Shaping an antibody against an AlpA family regulator

The surface we are looking at has two parts. One is a largely hydrophobic patch, where two helices and a neighbouring loop come together. The other is the C-terminal tail, which offers two aspartates, a phenylalanine and a run of accessible backbone. Both belong to an AlpA family transcriptional regulator from Pseudomonadota, and our binder, an antibody Fv, covers them.

Here is the target: MHPNSNPQSRDHLIDIKTVCATLCRSRASLYRDIQRGEFPKPIKLGNSSRWRMSDLNKIIDPDFPKAA

And here is the starting design: VH: EVQLVESGAEVKKPGSSVKVSCKASGDSFSRKIYSWVRQAPGQGLEWMGGILPILGSTNYAQKFQGRVTITADESTSTAYMELSSLRSEDTAVYYCARVATRYTGPGTYDAVIGVWGQGTTVTVSS VL: QSALTQPASVSGSLGQSVTISCTGSSSDVGGSGLVSWYQQHPGKAPNLMIYDSNRVSGVSNRFSGSKSGNTASLTISGLQAEDEADYYCSSSLTLLGWVFGGGTKLTVL

The two are predicted to dock like this:
């Protein structure tokens, strides 16, 4: 689906600041969504929380107008 | 094929409120982004705010902050925009719009407005 | 937070070309941000024509988009009477944050 299927790229990991900015959510509201099962749980890298970009696809259904 | 069908024209008095509905056909209502854009007679397009229904995430243009409320009802696939404390300057056509997106990188999406409703005329007469 | 500046009006004769400019900040126009163009005929909803240099499927090849520095441009060649409309550029600040240019009225002489 996403153009991120480039063989030399990986599904990028993004931090909570980026997720919150993209979705216009506060940090607190996002964690409440996670506890309710309404947003994917993070990947823990030590003390850091990360999400895959593909996790956002569970929240936003991308489509785009076809070019001529 | 998505269509956005808005509620009918409204005539309002200053100081009152109006709530315009926007029913979306098709799939994935909750995971699509909906915006409201208005246009006063003879004037340009003005973005008012938007919503991502699955999270209830909203954002409003500073000009309308405090007067506009955008909501969504997932069970009926309907977005709503309510504008309060109406003035004659709020006379306009109010469009709902669905944002089309594609992933382009870490935390990055391209976005355009791909589908527009037919517009709802709101007239505020003093 | 940036405004997009368009000329209030442009005109051209049948068969000629016109260009409508859209100037903003580097974050709205000059960077990797996507600029989209909408056509609006009187009494009708806007219609997406172009995003950056791509024409939406079904849009006449007389319409083209380009970007240089902080200015995006819509060029309409071979002007026809039906091209008489209002044209808006737009950029998204976030998925839930948008800005439109003030619009350009195109008159076909």
């Amino acid at each position: 689906m996403h153009p991120n299927s480039n063989p030399q790229s990986r599904d990028h990991l993004i931090d909570i600041k980026t997720v919150c900015a993209t979705l216009c959510r506060s940090r607190a509201s996002l964690y409440r969504d996670i506890q309710r099962g309404e947003f994917p749980k993070p990947i823990k890298l030590g003390n850091s929380s990360r999400w895959r970009m593909s996790d956002l696809n569970k929240i936003i259904d991308p489509d785009f107008p076809k070019a001529a | 094929e998505v269509q956005l069908v808005e509620s009918g024209a409204e005539v309002k008095k200053p100081g009152s409120s109006v709530k315009v509905s926007c029913k979306a056909s098709g799939d994935s209502f909750s995971r699509k982004i909906y915006s409201w854009v208005r246009q006063a007679p003879g004037q340009g397009l003005e973005w008012m705010g938007g919503i991502l229904p699955i999270l209830g995430s909203t954002n409003y243009a500073q000009k309308f902050q405090g007067r506009v409320t955008i909501t969504a009802d997932e069970s009926t696939s309907t977005a709503y925009m309510e504008l309060s404390s109406l003035r004659s300057e709020d006379t306009a056509v109010y469009y709902c719009a669905r944002v089309a997106t594609r992933y382009t990188g870490p935390g990055t999406y391209d976005a355009v407005i791909g589908v527009w409703g037919q517009g709802t005329t709101v007239t505020v007469s003093s | 937070q940036s405004a997009l500046t368009q000329p209030a009006s442009v005109s051209g004769s049948l068969g000629q070309s016109v260009t409508i400019s859209c100037t903003g900040s580097s974050s709205d126009v000059g960077g990797s941000g996507l600029v989209s163009w909408y056509q609006q005929h009187p009494g009708k909803a806007p219609n997406l024509m172009i995003y950056d240099s791509n024409r939406v499927s079904g849009v006449s090849n007389r319409f083209s988009g380009s970007k240089s520095g902080n200015t995006a441009s819509l060029t309409i060649s071979g002007l026809q009477a039906e091209d008489e409309a209002d044209y808006y550029c737009s950029s998204s600040l976030t998925l839930l944050g948008w800005v439109f240019g003030g619009g350009t009225k195109l008159t076909v002489l």

Nothing here is measured in a lab: the structures are predicted, and each effect is judged by computation. Numbering runs sequentially along each chain and follows no antibody scheme. Binder residues carry the label VH or VL, and unlabelled residues are the target's.

At the outset, VH covers the helical patch and the aspartates, while VL follows the end of the tail. Each step is compared with the working design, meaning the best one so far.

We begin with VL L96F, in CDR-L3, and the design ranks better. The leucine rests against the target's Cys24, whereas the phenylalanine reaches both Cys24 and Leu23. The broader ring probably helps by covering more of this hydrophobic spot. We carry the swap forward.

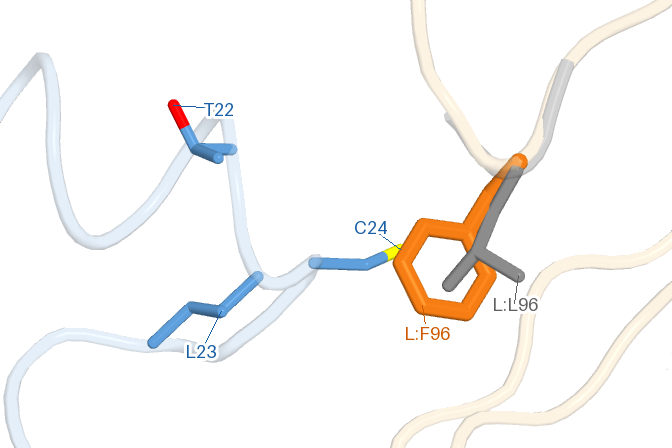
VL L96F beside target Thr22, Leu23 and Cys24, with the old side chain gray, the new one orange and the target's residues blue. Only one of the repeated predictions is pictured each time, with dashes for its possible hydrogen bonds; the text follows the consensus of the predictions, so the two can differ.

Next is VH V112M, in CDR-H3, which ranks about the same. Both side chains lie against Phe64 and Pro65 in the tail. Elsewhere, VH Leu55 picks up Asp33, while VL gives up contacts with Pro65 and Ala68. Either hydrophobic residue seems adequate, and valine stays.

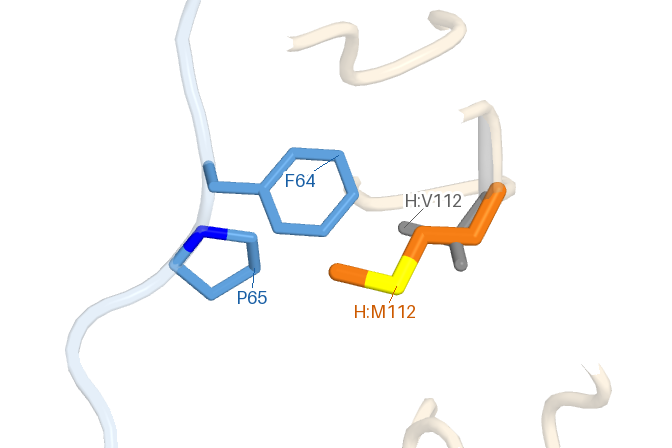
VH V112M with target Phe64 and Pro65.

With VL Y51F, in the framework, the ranking is essentially unchanged. Removing the hydroxyl removes a hydrogen bond to the backbone of Pro65. The ring still meets Phe64, and now touches Ala67 in place of Pro65. That hydrogen bond looks dispensable, but with nothing gained we keep tyrosine.

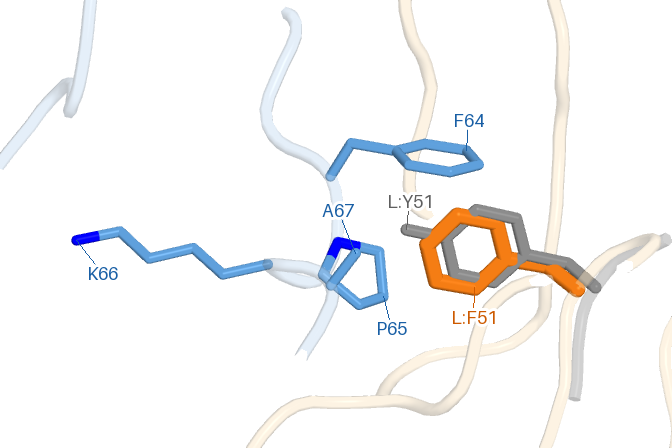
VL Y51F alongside target Phe64, Pro65, Lys66 and Ala67.

Now two swaps come together, VH N59Y in CDR-H2 and VH G107N in CDR-H3, and the design ranks far lower. Beforehand, VH Asn59 sits against Cys24, and VH Gly107 brushes Ile14, Thr18, Thr22 and Met53. Afterwards, the model cannot place the antibody reliably. Both swaps add bulk, so crowding is plausible, but we cannot say which is responsible. Neither is kept.

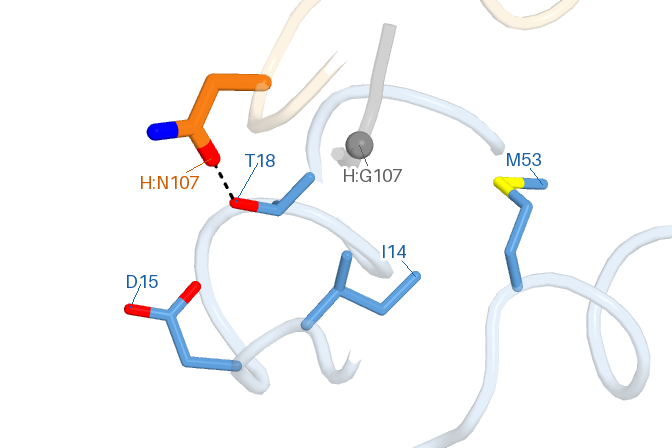
VH G107N near target Ile14, Asp15, Thr18 and Met53.

VL S57L, in CDR-L2, leaves the ranking about level. Leucine preserves the packing and the backbone hydrogen bond with Lys66, and reaches Ala68 as VL Arg55 stops packing there. A bond between backbones needs no particular side chain, which may explain the tolerance. Serine remains.

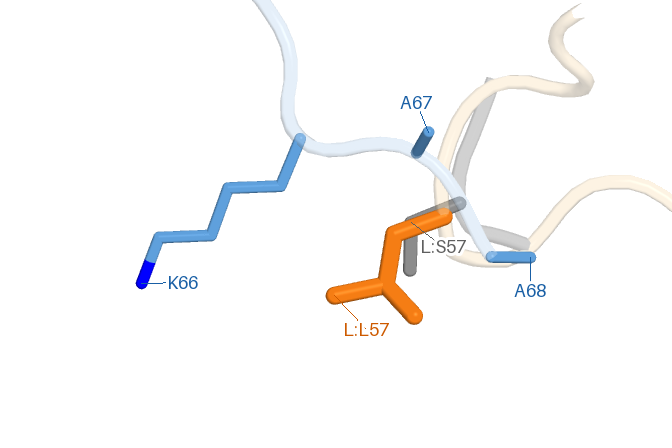
VL S57L with target Lys66, Ala67 and Ala68.

The step to VH G105S, in CDR-H3, gives a far poorer predicted binder. The glycine only grazes Met53, yet with serine no dependable arrangement of the complex emerges. Glycine permits turns that other residues resist, so the loop may need its flexibility or its small size. We keep it.

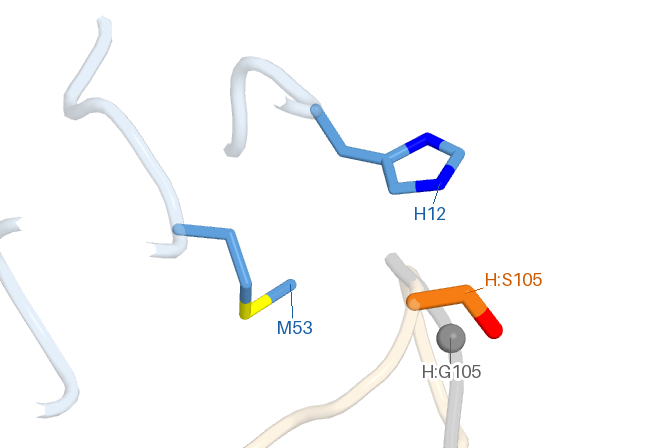
VH G105S near target His12 and Met53.

Further along that loop, VH A111G ranks higher. Alanine and glycine both only skim Phe64, and the contact changes lie elsewhere. VH Leu55 gains Asp33 and Glu38, and VH Thr101 gains Ile60, while VH Leu52 loses Ile60 and VL Asn54 eases away from Ala67. Perhaps removing the methyl group lets the loop, and the interface around it, settle differently. This swap joins the working design.

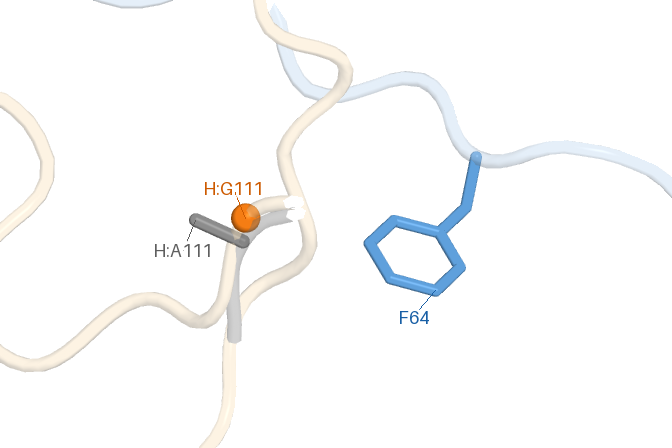
VH A111G next to target Phe64.

In CDR-H1, VH R31K makes the antibody less likely to bind, by the model. Arginine donates hydrogen bonds to the backbone of Asn57 and Lys58 and forms a salt bridge with Asp61. Lysine still lies along Lys58 through Asp61 and keeps the backbone bond to Asp61, but loses those polar side-chain links. Charge alone seems insufficient: arginine's branched head can engage several oxygens at the end of a helix. Arginine stays.

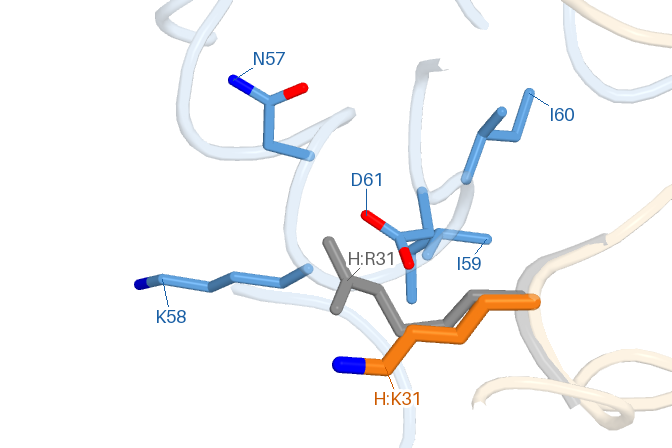
VH R31K along the target stretch from Asn57 to Asp61.

Back in the framework, VL Y51Q ranks worse. Glutamine hardly reaches Phe64 and lacks tyrosine's hydrogen bond to Pro65, and VL Leu48 also loses its contact with Pro65. Recall that phenylalanine gives up the same hydrogen bond at no evident cost. Together, the results suggest that what counts is the ring against Phe64. We retain tyrosine.

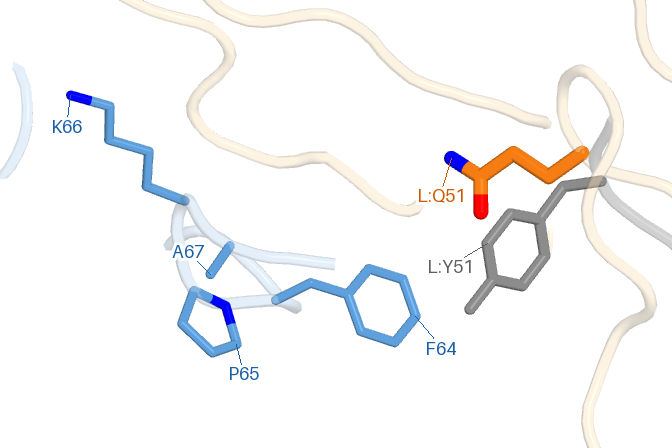
VL Y51Q with target Phe64, Pro65, Lys66 and Ala67.

VH D110G, in CDR-H3, ranks much as the working design does. Most of the aspartate's contact with Phe64 disappears, as does the hydrogen bond from VH Gly107 to Thr22, and VH Leu52 replaces VH Tyr109 against Ile60. The acidic side chain appears to contribute little on balance. The swap is not adopted.

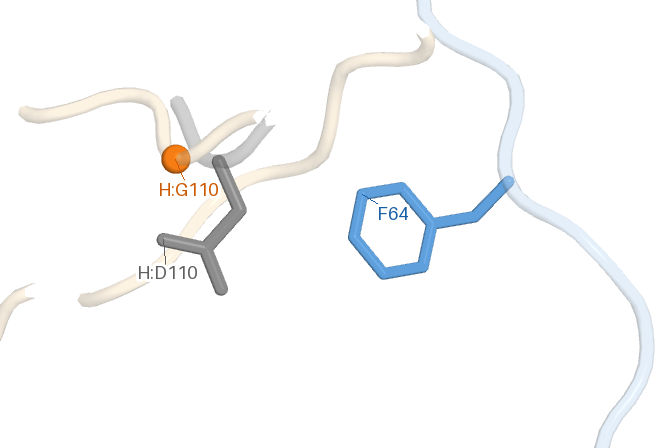
VH D110G beside target Phe64.

Pairing VH N59T with VL Y51W produces a poorer predicted binder. Threonine retains only a faint touch on Cys24, and VH Ser57 stops packing there too. Tryptophan spreads across Phe64, Pro65 and Ala67, but Pro65 loses its hydrogen bond and its contact with VL Leu48. The cost could come from a looser fit at Cys24, an oversized ring at the tail, or both. We drop the pair.

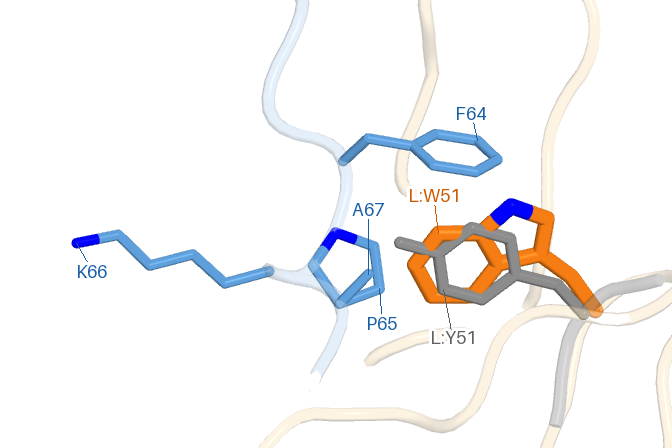
VL Y51W against target Phe64, Pro65, Lys66 and Ala67.

The next step combines VH Y103E in CDR-H3 with VL N54H in CDR-L2, and it ranks better. Glutamate keeps tyrosine's contact with Met53 and adds a hydrogen bond to Asn57, while VH Leu52 returns to Ile60. Histidine, like the asparagine before it, merely brushes Ala67. The visible change is at the glutamate, whose carboxylate suits an amide partner, but the two effects cannot be separated. Both swaps go forward.

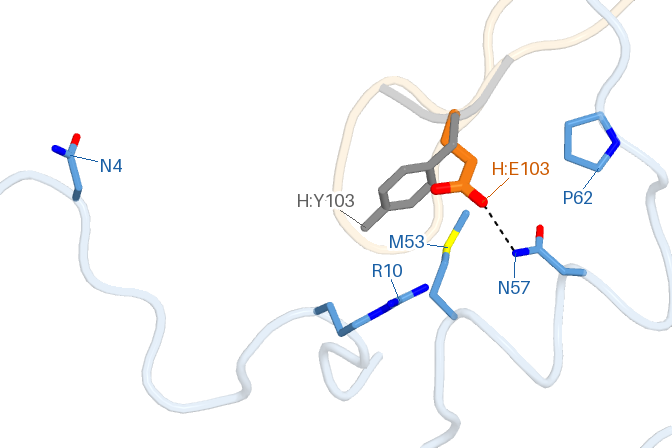
VH Y103E among target Asn4, Arg10, Met53, Asn57 and Pro62.

With VH G114A, in CDR-H3, the design ranks neither higher nor lower. Neither residue has a lasting contact with the target, although VL Leu34 now meets Phe64. There seems to be room for a methyl group and no benefit from it, so the working design stands.

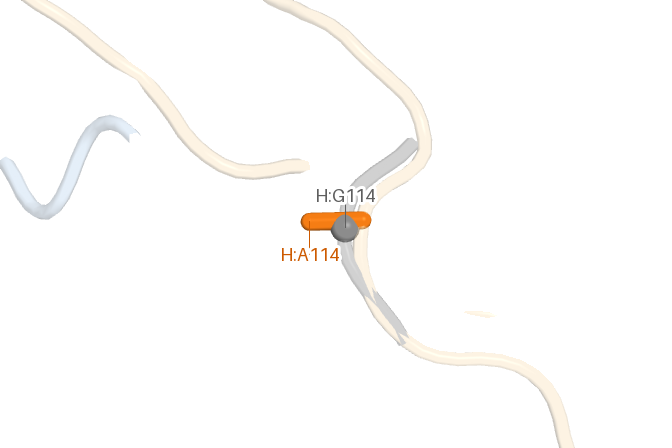
VH G114A, with no target residue close enough to draw.

VH R102L, also in CDR-H3, ranks far worse. Arginine and leucine both lie against Phe64, and the only loss is the packing of VL Arg55 against Ala68. The contacts do not explain so large a drop. Arginine's charge might complement the acidic tail or support the loop, but that is conjecture. We keep arginine.

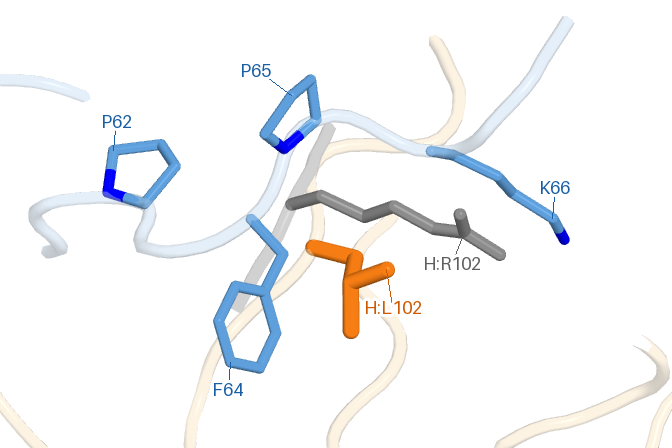
VH R102L near target Pro62, Phe64, Pro65 and Lys66.

Together, VL S32G in CDR-L1 and VL W98Y in CDR-L3 rank lower. Neither position consistently touches the target, before or after. Yet VH Leu52 and VH Thr101 both lose Ile60, which suggests an indirect effect on how the VH loops are supported. Either swap could be the cause, and both are set aside.

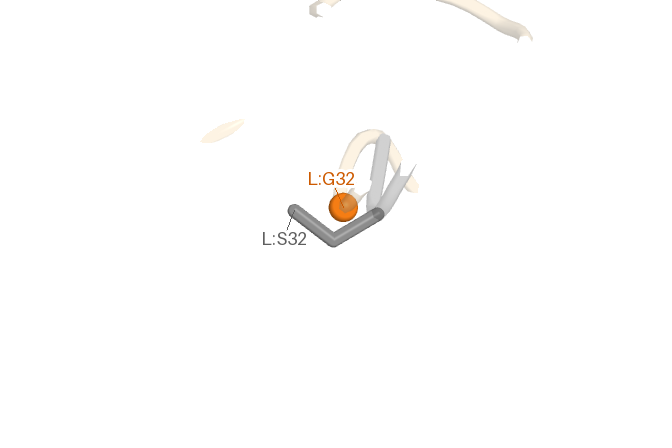
VL S32G, with no target residue near enough to show.

In CDR-H2, VH S57F leaves the design far less likely to bind, by the model. Serine hydrogen-bonds to the backbone of Leu23 and nestles against Cys24. With phenylalanine, the placement of the antibody becomes too uncertain to read. A large ring with no hydroxyl probably cannot fit this close, polar site. Serine is retained.

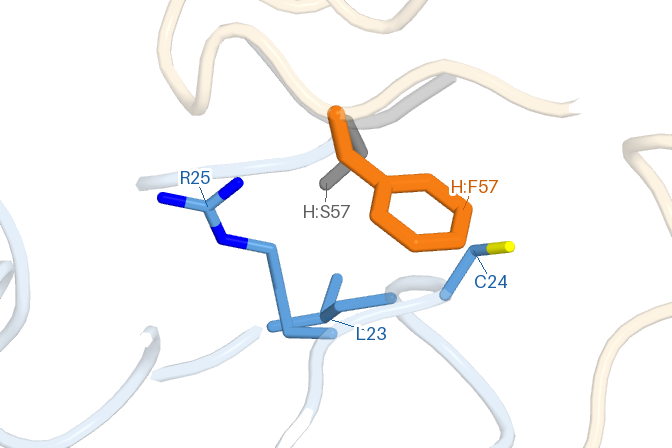
VH S57F laid onto the earlier design's pose, with target Leu23, Cys24 and Arg25.

Nearby, VH N59D ranks worse. Aspartate has nearly the shape of asparagine and touches Cys24 just as it does, so the contacts offer no explanation. A negative charge may be costly against this uncharged residue. Because the swap comes alone, it does show a preference for the amide over the acid, and asparagine stays.

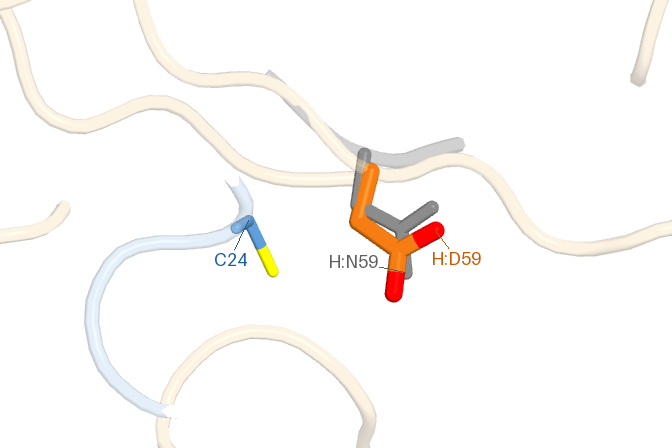
VH N59D beside target Cys24.

VH E103Y with VL F96L restores two starting residues, and the design ranks far lower. Leucine keeps Cys24 but loses Leu23, mirroring our first step. Tyrosine keeps Met53 and here also hydrogen-bonds to Asn57, so that bond alone cannot explain any advantage of glutamate. We cannot divide the loss between the swaps, and neither is kept.

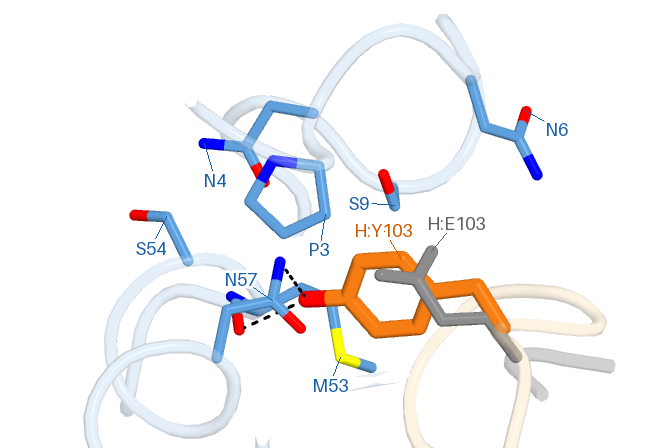
VH E103Y with target residues including Asn4, Met53, Ser54 and Asn57.

The best design overall therefore carries VH Y103E, VH A111G, VL N54H and VL L96F. It ranks far better than the start, and the model has moderate confidence in its interface.

Here is its sequence: VH: EVQLVESGAEVKKPGSSVKVSCKASGDSFSRKIYSWVRQAPGQGLEWMGGILPILGSTNYAQKFQGRVTITADESTSTAYMELSSLRSEDTAVYYCARVATRETGPGTYDGVIGVWGQGTTVTVSS VL: QSALTQPASVSGSLGQSVTISCTGSSSDVGGSGLVSWYQQHPGKAPNLMIYDSHRVSGVSNRFSGSKSGNTASLTISGLQAEDEADYYCSSSLTLFGWVFGGGTKLTVL

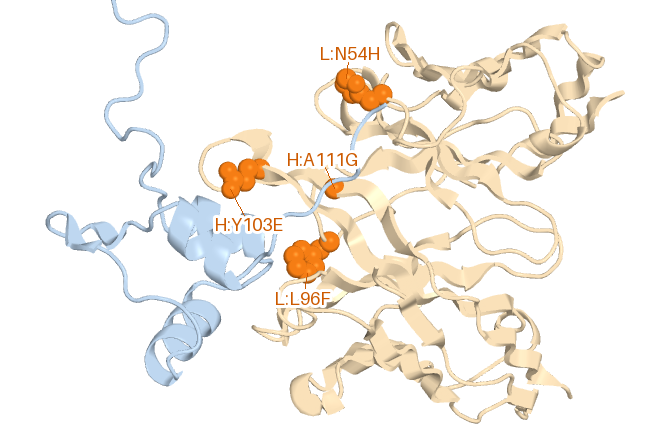
The whole final complex, with the target pale blue, the binder pale orange and the side chains that differ from the start as orange spheres.

So what does this target want? Around Leu23 and Cys24, the predictions favor an aromatic ring at VL 96, a small hydrogen-bonding serine at VH 57 and a neutral asparagine at VH 59. Where the helix gives way to the acidic tail, they favor arginine at VH 31, with VH Lys32 and VH Arg98 supplying further modelled salt bridges. Around Phe64 and Pro65, they favor tyrosine or phenylalanine at VL 51 and arginine at VH 102, and accept valine or methionine at VH 112. In CDR-H3 they prefer glycine at VH 105 and VH 111, while glutamate at VH 103 is favored in company with histidine at VL 54.

By the same predictions, avoid bulk at VH 57, negative charge at VH 59, losing the ring at VL 51, and trading away VH Arg31 or VH Arg102. Be cautious with VH Gly107, VL Ser32 and VL Trp98 as well, though the evidence there comes only from paired swaps.